The surface that this nanobody covered on CTP synthetase from Halobacteria consisted of a short strand, its flanking loops and a neighbouring helix, with hydrophobic side chains lying beside acidic ones. Structures and outcomes alike were computed rather than measured, each effect coming from a comparison of predicted interfaces.

The target sequence was: MSEESQPTRAIVAGPDADGLGEALENEGVDVTRLDGVISRPQLEEAGIVDADLYVLTDVGQATTIPIVCDLTDEIRTVVYTEDSIPEFVKAQLDIAVDPKLLTPAIVAEELLG

The starting nanobody was: EVQLLESGGGEVQPGGSLRLSCAASGFTSSYSHSSWYRQAPGKQREWVSHINSGGRIYYAESVKGRFTISRDNAKNTLYLQMSSLRAEDTAVYYCARIYRSGFPWTAVWGQGTLVTVKP

Here is the predicted structure of the unmutated complex.
Amino acid sequence: MSEESQPTRAIVAGPDADGLGEALENEGVDVTRLDGVISRPQLEEAGIVDADLYVLTDVGQATTIPIVCDLTDEIRTVVYTEDSIPEFVKAQLDIAVDPKLLTPAIVAEELLG
Amino acid sequence: EVQLLESGGGEVQPGGSLRLSCAASGFTSSYSHSSWYRQAPGKQREWVSHINSGGRIYYAESVKGRFTISRDNAKNTLYLQMSSLRAEDTAVYYCARIYRSGFPWTAVWGQGTLVTVKP
């Protein structure tokens, strides 16, 4: 069975109001979207253990960051929001960017480069 | 501390050209991104163009094909060559250096240079 190159896989949490998930899709990333209150079972069902990126766009769901990090050690954690980032998640974030500073297209390139 | 100073703004007729410069002084980080933004009267600041730390260049759709960003690392200067200018390009233009050392990423801004395209 031949092995093809797998696309980058991302789980995007929240409304994606600033369009980072869309920018990732435009770069060929396989995006699974979660909205509302996000639980551990929903993250598992979405395939978080096999994902390359976890992108949080709603700081109200910041508690998902420790959950993701408990489920997998091989994921980059990203917050894309203009809101203040809670202190408890900062040690577990790889990237935090304010949409007013960098557009989604530029951030998507930085995540994939 | 890095300080940025824009220059090159002025009045121009529609269809005209201008070149903006952004000179940086002081300490500069090797991980900086460089951007141009603009703000028209009564509007929010909008992004215009960007060079990432690796040299890849991006443009807002509204300026693509008309504006060219470049930099001279030896002179620590960022440029924006503007051509085919239109009335809607009238704005104060700002340069920014964006650093990954902050959390979230942070920017240093220049004071701005005014570009006026006569209607």

Residues are numbered sequentially along each chain, not by an antibody scheme. At the start, the binder's CDR1 and CDR2 faced Ile106, Glu109 and Glu110 on the target helix, while CDR3 reached the target strand, Ile95 to Val97. Each trial made substitutions in the parent, meaning the best binder design up to that point.

## Trial 1: Positions 56 and 103

Arg56→Tyr with Phe103→Trp ranked lower than the starting design. In the parent, Arg56 formed a salt bridge with target Glu109, and Phe103 rested against target Leu93. The variant could not be placed reliably, so its contacts were unknown. Either the lost charge or the bulkier ring could have been responsible.

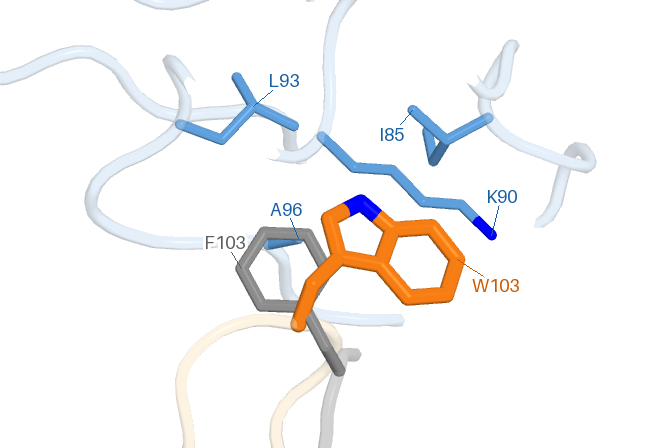
Phe103→Trp near target Lys90 and Leu93, with the old side chain gray, the new one orange and target residues blue. Here and below, any dashes link polar atoms that lie close in one sampled model; the text follows the consensus of the predictions, so the two can differ.

## Trial 2: Positions 104 and 107

The predicted effect of Pro104→Phe and Ala107→Tyr was negative. Pro104 had lain against target Ala96, and Ala107 had only grazed target Leu101. No dependable binding arrangement emerged, perhaps because the aromatic rings crowded CDR3 or because the loop missed the rigidity of proline.

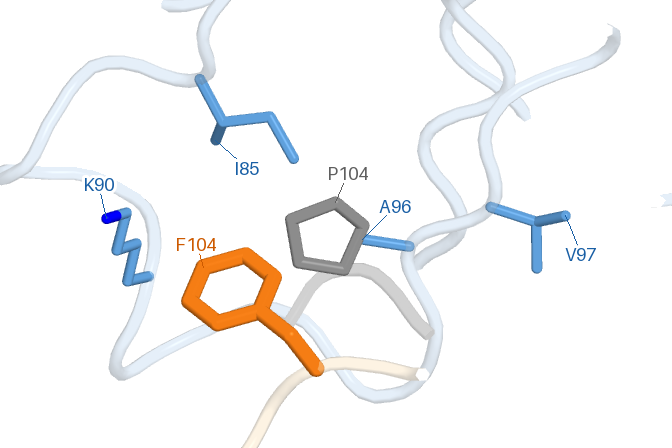
Pro104→Phe, overlaid on the parent's pose, near target Ala96 and Val97.

## Trial 3: Positions 56 and 107

Arg56→Asn plus Ala107→Ser was predicted to be deleterious. Short, neutral asparagine could not reproduce the salt bridge to target Glu109, and serine added polarity at a position near target Leu101. Either might have mattered, but the variant's placement was too uncertain to tell.

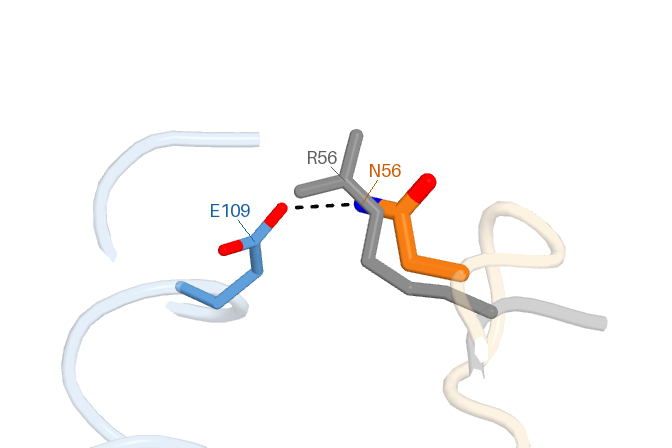
Arg56→Asn beside target Glu109.

## Trial 4: Positions 33, 52 and 98

With His33→Lys, Asn52→Thr and Ile98→Val, the modelled interface deteriorated. His33 had leaned on target Glu110, which Asn52 just brushed, and Ile98 had met target Leu101 and Leu102. The variant had no well-defined pose. Offering lysine to an acidic neighbour was evidently not enough in this combination, which also shortened a hydrophobic side chain.

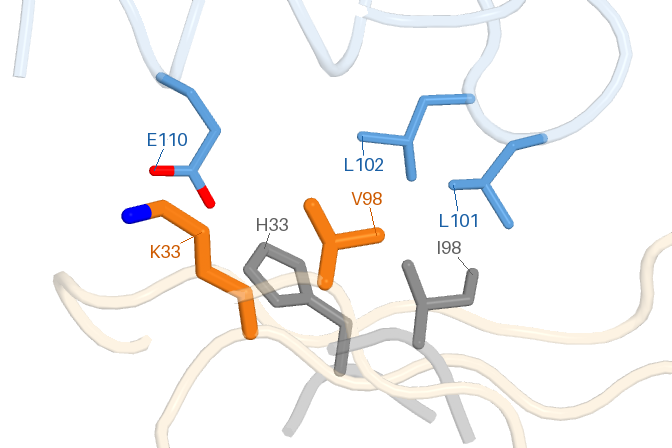
His33→Lys and Ile98→Val with target Leu101, Leu102 and Glu110.

## Trial 5: Positions 50 and 107

The variant carrying His50→Met and Ala107→Arg was expected to be a weaker binder. It gave up the ring that sat against target Ile106 and introduced a long, charged side chain at the position near target Leu101. Both changes could have disturbed hydrophobic packing, although there was no trustworthy pose to confirm this.

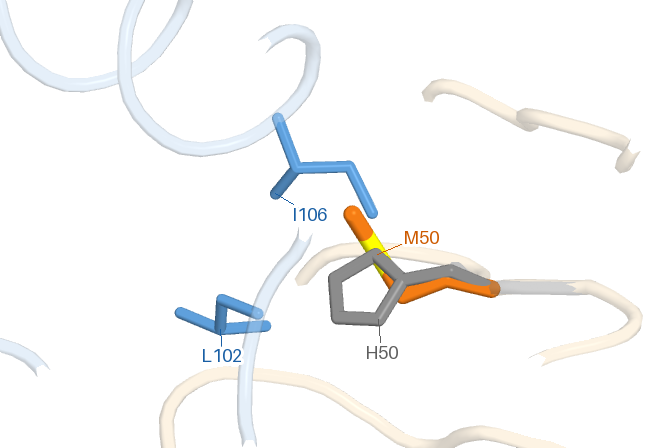
His50→Met, overlaid on the parent's pose, near target Leu102 and Ile106.

## Trial 6: Positions 58 and 105

Tyr58→Trp and Trp105→Tyr improved the modelled interface, and both were carried forward. In CDR2, Trp58 kept the packing against target Ile106 and Glu109. In CDR3, Tyr105 retained the backbone hydrogen bond to target Ala96 and contact with Val97 and Leu102, but left Ile95 and now hydrogen-bonded to Glu110.

Elsewhere, binder Arg100 gained a hydrogen bond to the backbone of target Asp94, and binder Ala107 settled against target Leu101. CDR3 may have seated itself better, but neither substitution could be credited alone.

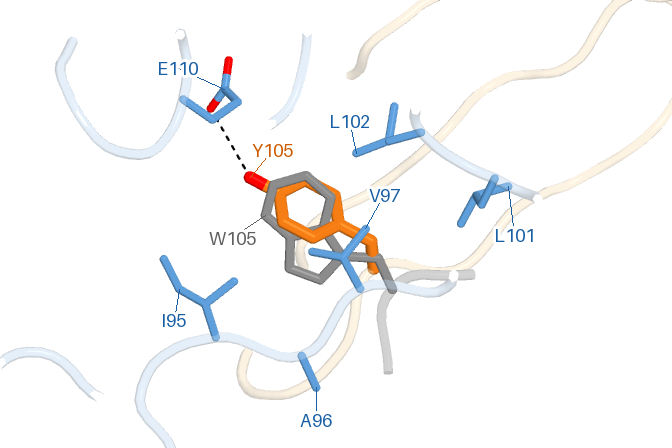
Trp105→Tyr among target Ala96, Val97, Leu102 and Glu110.

## Trial 7: Position 100

Arg100→Ala ranked lower than the new parent. Arginine had been close to the like charge of target Arg76, but it had also packed against target Ile95 and bonded to the Asp94 backbone. With alanine, the binder found no convincing position. Losing those interactions probably cost more than relieving the repulsion returned.

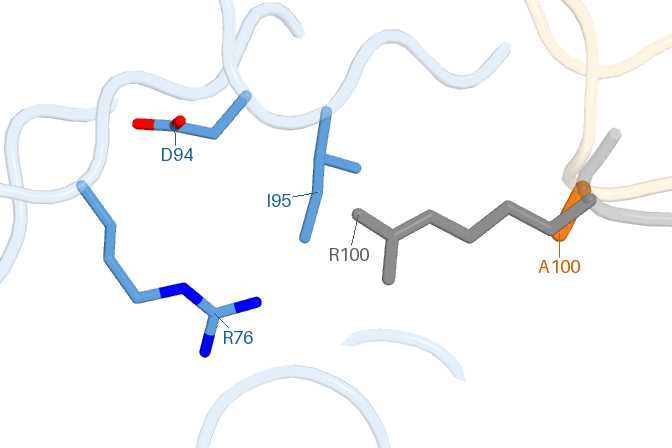
Arg100→Ala near target Arg76, Asp94 and Ile95.

## Trial 8: Position 33

His33→Tyr had a positive predicted effect and entered the parent. Histidine in CDR1 had engaged only target Glu110, through packing and a hydrogen bond. Tyrosine preserved both and also reached target Leu102 and Ile106, suggesting that the larger ring covered hydrophobic surface that histidine had missed.

Binder His50 also gained contact with target Leu102, and binder Phe103 made a backbone hydrogen bond with target Ala96. In exchange, Arg56 stopped packing against target Glu109, and Tyr105 lost its bond to target Glu110.

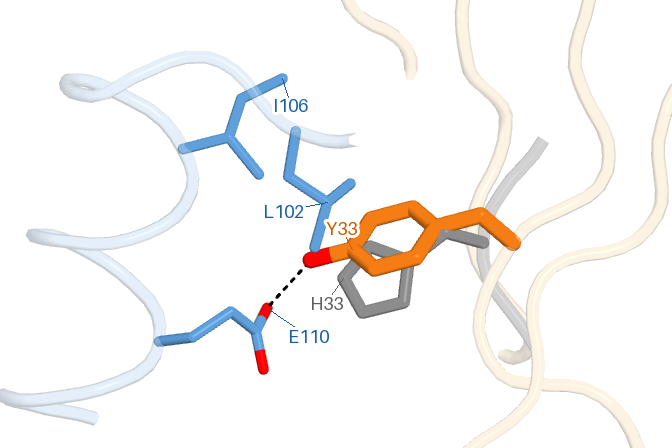
His33→Tyr with target Leu102, Ile106 and Glu110.

## Trial 9: Positions 33, 58 and 100

Together, Tyr33→Phe, Trp58→Tyr and Arg100→Ile ranked higher, and all were retained. Phe33 lost the hydrogen bond to target Glu110 but kept the ring's packing. Trp58 had by then touched only target Ile106, whereas Tyr58 also packed and hydrogen-bonded with Glu109. Ile100 stayed on target Ile95, added Val97, and traded arginine's bond to Asp94 for backbone pairing with Ala96. Isoleucine is hydrophobic and favors extended backbones, which plausibly suited this strand.

The whole pose shifted, making credit harder still to assign. Binder Asn52 now bonded to target Glu110, Ile98 met target Leu102, and Tyr105 bonded to the backbone of target Leu93. Meanwhile, binder Trp47, His50 and Phe103 drew away from target Thr103, Ile106 and Leu93, respectively.

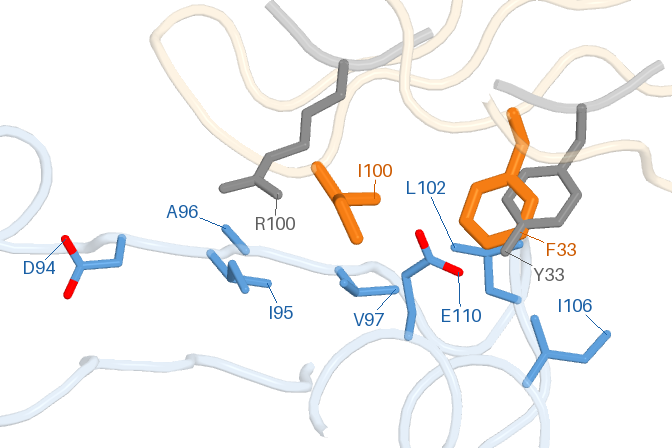
Tyr33→Phe and Arg100→Ile with target Ile95, Ala96, Val97, Leu102 and Ile106.

## Trial 10: Positions 52 and 105

Asn52→Asp combined with Tyr105→Trp was predicted to be strongly deleterious. Asn52 had hydrogen-bonded to target Glu110, while Tyr105 had covered target Leu93, Ile95 and Ala96. No reliable pose remained. Aspartate would replace a hydrogen-bond donor with a negative charge beside a glutamate, a plausible cause that this pair alone could not establish.

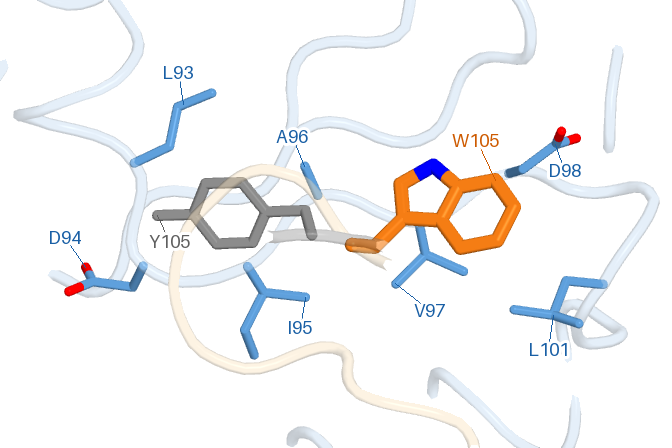
Tyr105→Trp near target Leu93, Ile95 and Ala96.

## Trial 11: Position 100

The modelled interface deteriorated with Ile100→Leu. Leucine touched target Leu102, abandoning Ile95, Val97 and the backbone pairing with Ala96. Binder Tyr105 also lost its bond to target Leu93 and picked up target Leu101. Because these side chains are isomers, the result pointed to shape: branching next to the backbone seemed to fit the strand better.

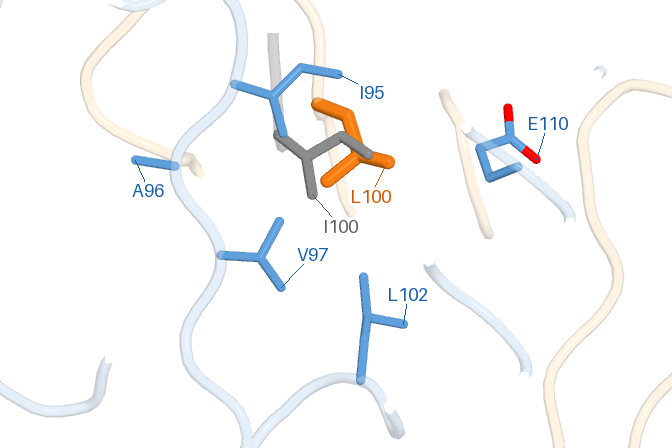
Ile100→Leu with target Ile95, Ala96, Val97 and Leu102.

## Trial 12: Positions 33, 58 and 105

Phe33→Leu, Tyr58→Arg and Tyr105→Glu ranked far lower as a set. Leu33 no longer reached target Ile106. Arg58 formed a salt bridge with target Glu109 but lacked the ring's packing, and Glu105 held no stable contact.

Some packing appeared elsewhere, including binder His50 on target Ile106, but His50 and Ile98 left target Leu102, and Ile100 lost its pairing with target Ala96. A new charge pair apparently could not make up for so much lost aromatic surface.

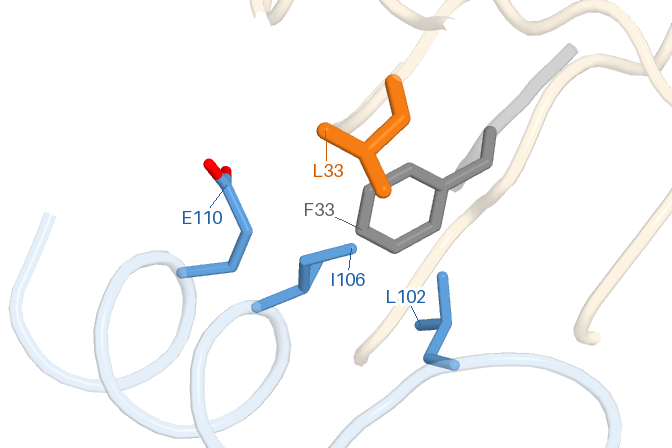
Phe33→Leu beside target Leu102, Ile106 and Glu110.

## Trial 13: Position 105

For Tyr105→Pro, the predicted effect was negative. Proline kept contact with target Ala96 but lost the packing on Leu93 and Ile95 and the bond to the Leu93 backbone. Those losses need not have been the cause, since proline also restricts the backbone and lacks an amide hydrogen, which may have suited CDR3 poorly.

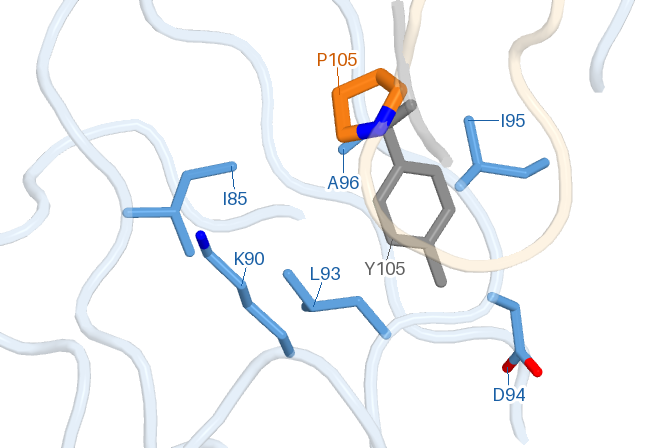
Tyr105→Pro near target Leu93, Ile95 and Ala96.

## Trial 14: Positions 33 and 105

With Phe33→His and Tyr105→Leu, the nanobody was expected to be a much weaker binder. Phe33 had spanned target Leu102, Ile106 and Glu110, and Tyr105 had lain across the strand and target Leu93. The variant could not be positioned with confidence, possibly because its hold on helix and strand loosened together.

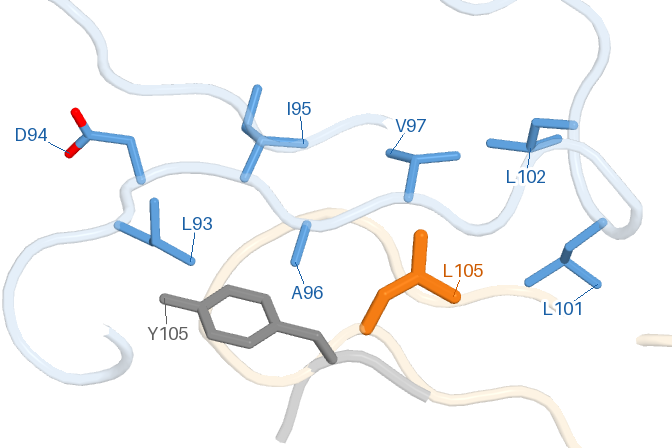
Tyr105→Leu with target Leu93, Ile95 and Ala96.

## Trial 15: Positions 33 and 100

Phe33→His and Ile100→Leu had a large negative predicted effect. The parent's contacts, from Phe33 to the target helix and from Ile100 to the strand, gave way to an uncertain pose. Leu100 alone had been less damaging, which suggested that the smaller, more polar histidine added a penalty of its own.

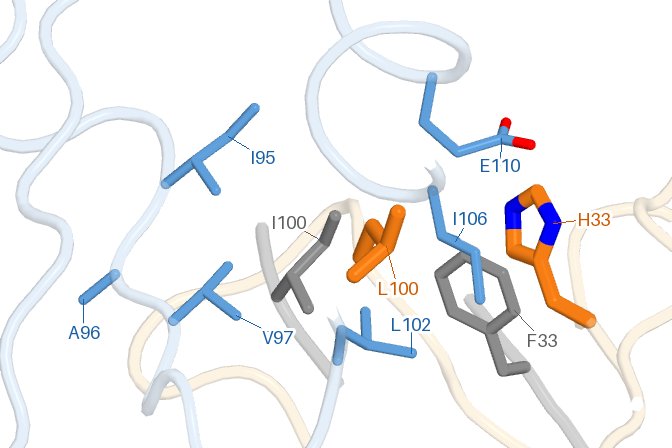
Ile100→Leu and Phe33→His near target Ile95, Val97, Leu102 and Ile106.

## Trial 16: Positions 56 and 105

Arg56→Lys with Tyr105→His was predicted to be roughly neutral, and the parent stayed unchanged. Lysine preserved the salt bridge to target Glu109. His105 touched only target Ala96, giving up Leu93 and Ile95 just as proline had. The contacts therefore did not explain why this variant held level while the proline variant fell.

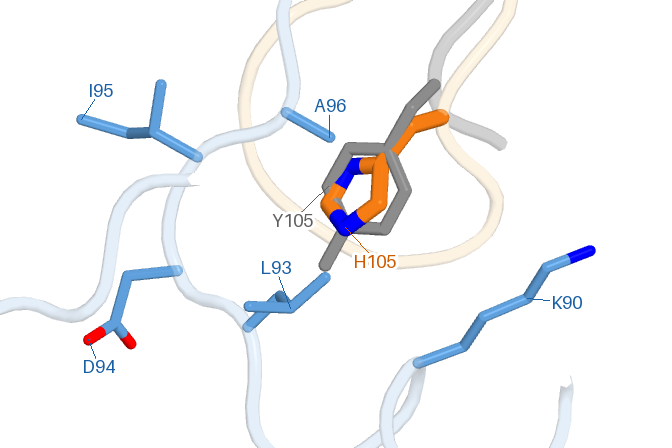
Tyr105→His beside target Leu93, Ile95 and Ala96.

## Trial 17: Positions 33, 57 and 100

After Phe33→His, Ile57→Thr and Ile100→Arg, the modelled interface deteriorated sharply. Ile57 had made no lasting target contact, whereas Phe33 and Ile100 had covered hydrophobic residues on the helix and strand. No credible pose was found. Restoring the polar starting residues at 33 and 100 seemed the likelier cause, though an indirect effect of Thr57 remained possible.

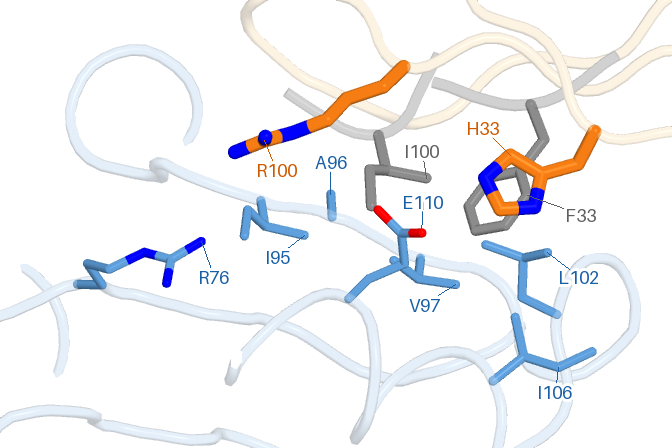
Ile100→Arg and Phe33→His with target Arg76, Ile95, Ile106 and Glu110.

## Trial 18: Position 101

Ser101→Asp in the binder's CDR3 ranked lower. Both residues merely skimmed target Asp94 and Ile95, so the contacts offered no clear explanation. Repulsion between the new carboxylate and target Asp94 was one possibility, as charges interact without close packing.

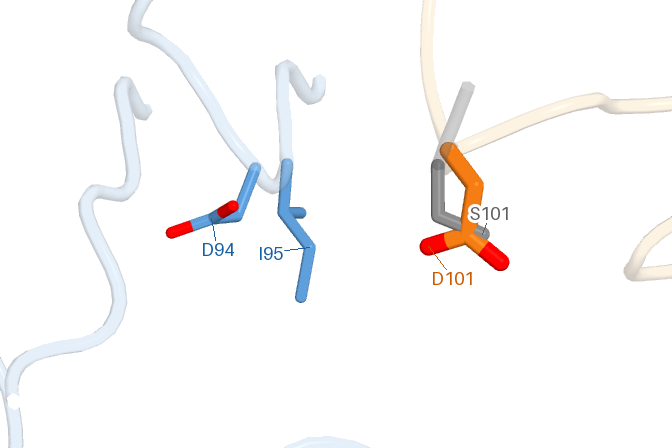
Ser101→Asp near target Asp94 and Ile95.

## Trial 19: Positions 58 and 105

Tyr58→Trp and Tyr105→Trp were predicted to be beneficial together, and both were kept. Trp58 maintained the packing on target Ile106 and Glu109 and the hydrogen bond to Glu109. Trp105 lost the bond to the target Leu93 backbone but still covered Leu93, Ile95 and Ala96, and extended to Ile85 and Lys90. Binder His50 regained target Ile106, and binder Gly102 paired its backbone with that of target Asp94.

The broader ring at 105 may have buried more surface, although its contribution was not isolated. Its presence here also made Asp52 the likelier source of the decline in trial 10.

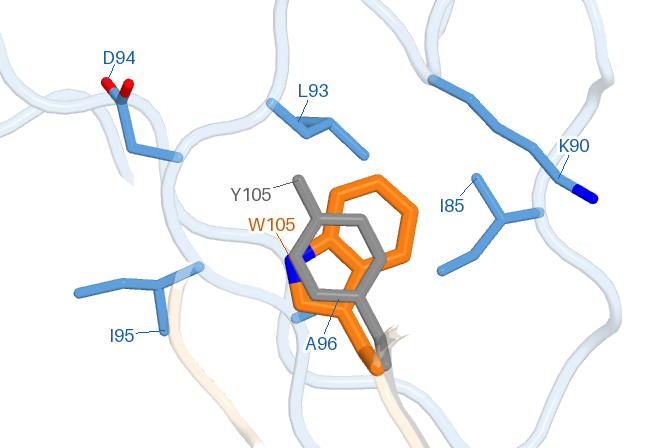
Tyr105→Trp among target Ile85, Lys90, Leu93, Ile95 and Ala96.

## What the predictions favored

The design from trial 19 was the best overall, ranking far higher than the start, with a confidently predicted interface. Its net substitutions were His33→Phe, Tyr58→Trp and Arg100→Ile. Position 105 had returned to tryptophan, but with a different set of target neighbours.

Its sequence was: EVQLLESGGGEVQPGGSLRLSCAASGFTSSYSFSSWYRQAPGKQREWVSHINSGGRIWYAESVKGRFTISRDNAKNTLYLQMSSLRAEDTAVYYCARIYISGFPWTAVWGQGTLVTVKP

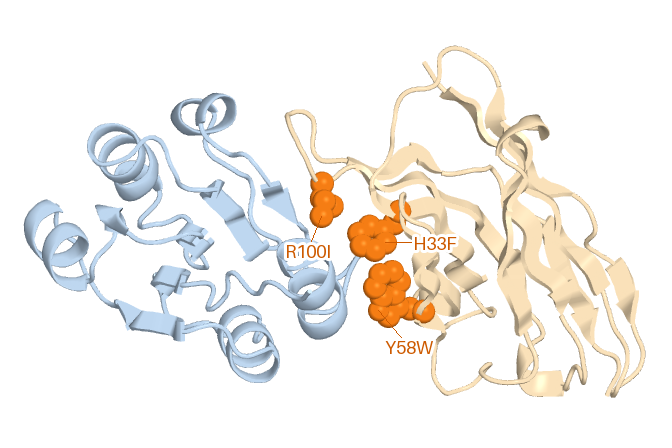
The final complex, with the target pale blue, the binder pale orange and side chains that differ from the start as orange spheres.

Along the target helix, the predictions favored aromatic packing bordered by polar partners for the glutamates. Binder position 33 did best with phenylalanine or tyrosine over target Leu102 and Ile106, and position 58 with tryptophan or tyrosine over target Ile106 and Glu109. A positive residue at 56 paired with target Glu109, and neutral Asn52 bonded to target Glu110. Binder Trp47 and His50 added packing on the helix, while binder Tyr37, Ile98, Ala107 and Trp109 gathered around target Leu101.

Along the strand, the predictions favored isoleucine at binder position 100, backbone hydrogen bonds to target Ala96 and nearby Asp94, and an aromatic ring at 105, where tryptophan reached furthest. They disfavored alanine or leucine at 100, proline at 105 and aspartate at 101. On the less direct evidence of combined substitutions, they also argued against acidic residues at 52 or 105, removing the positive charge at 56, and shrinking the side chain at 33.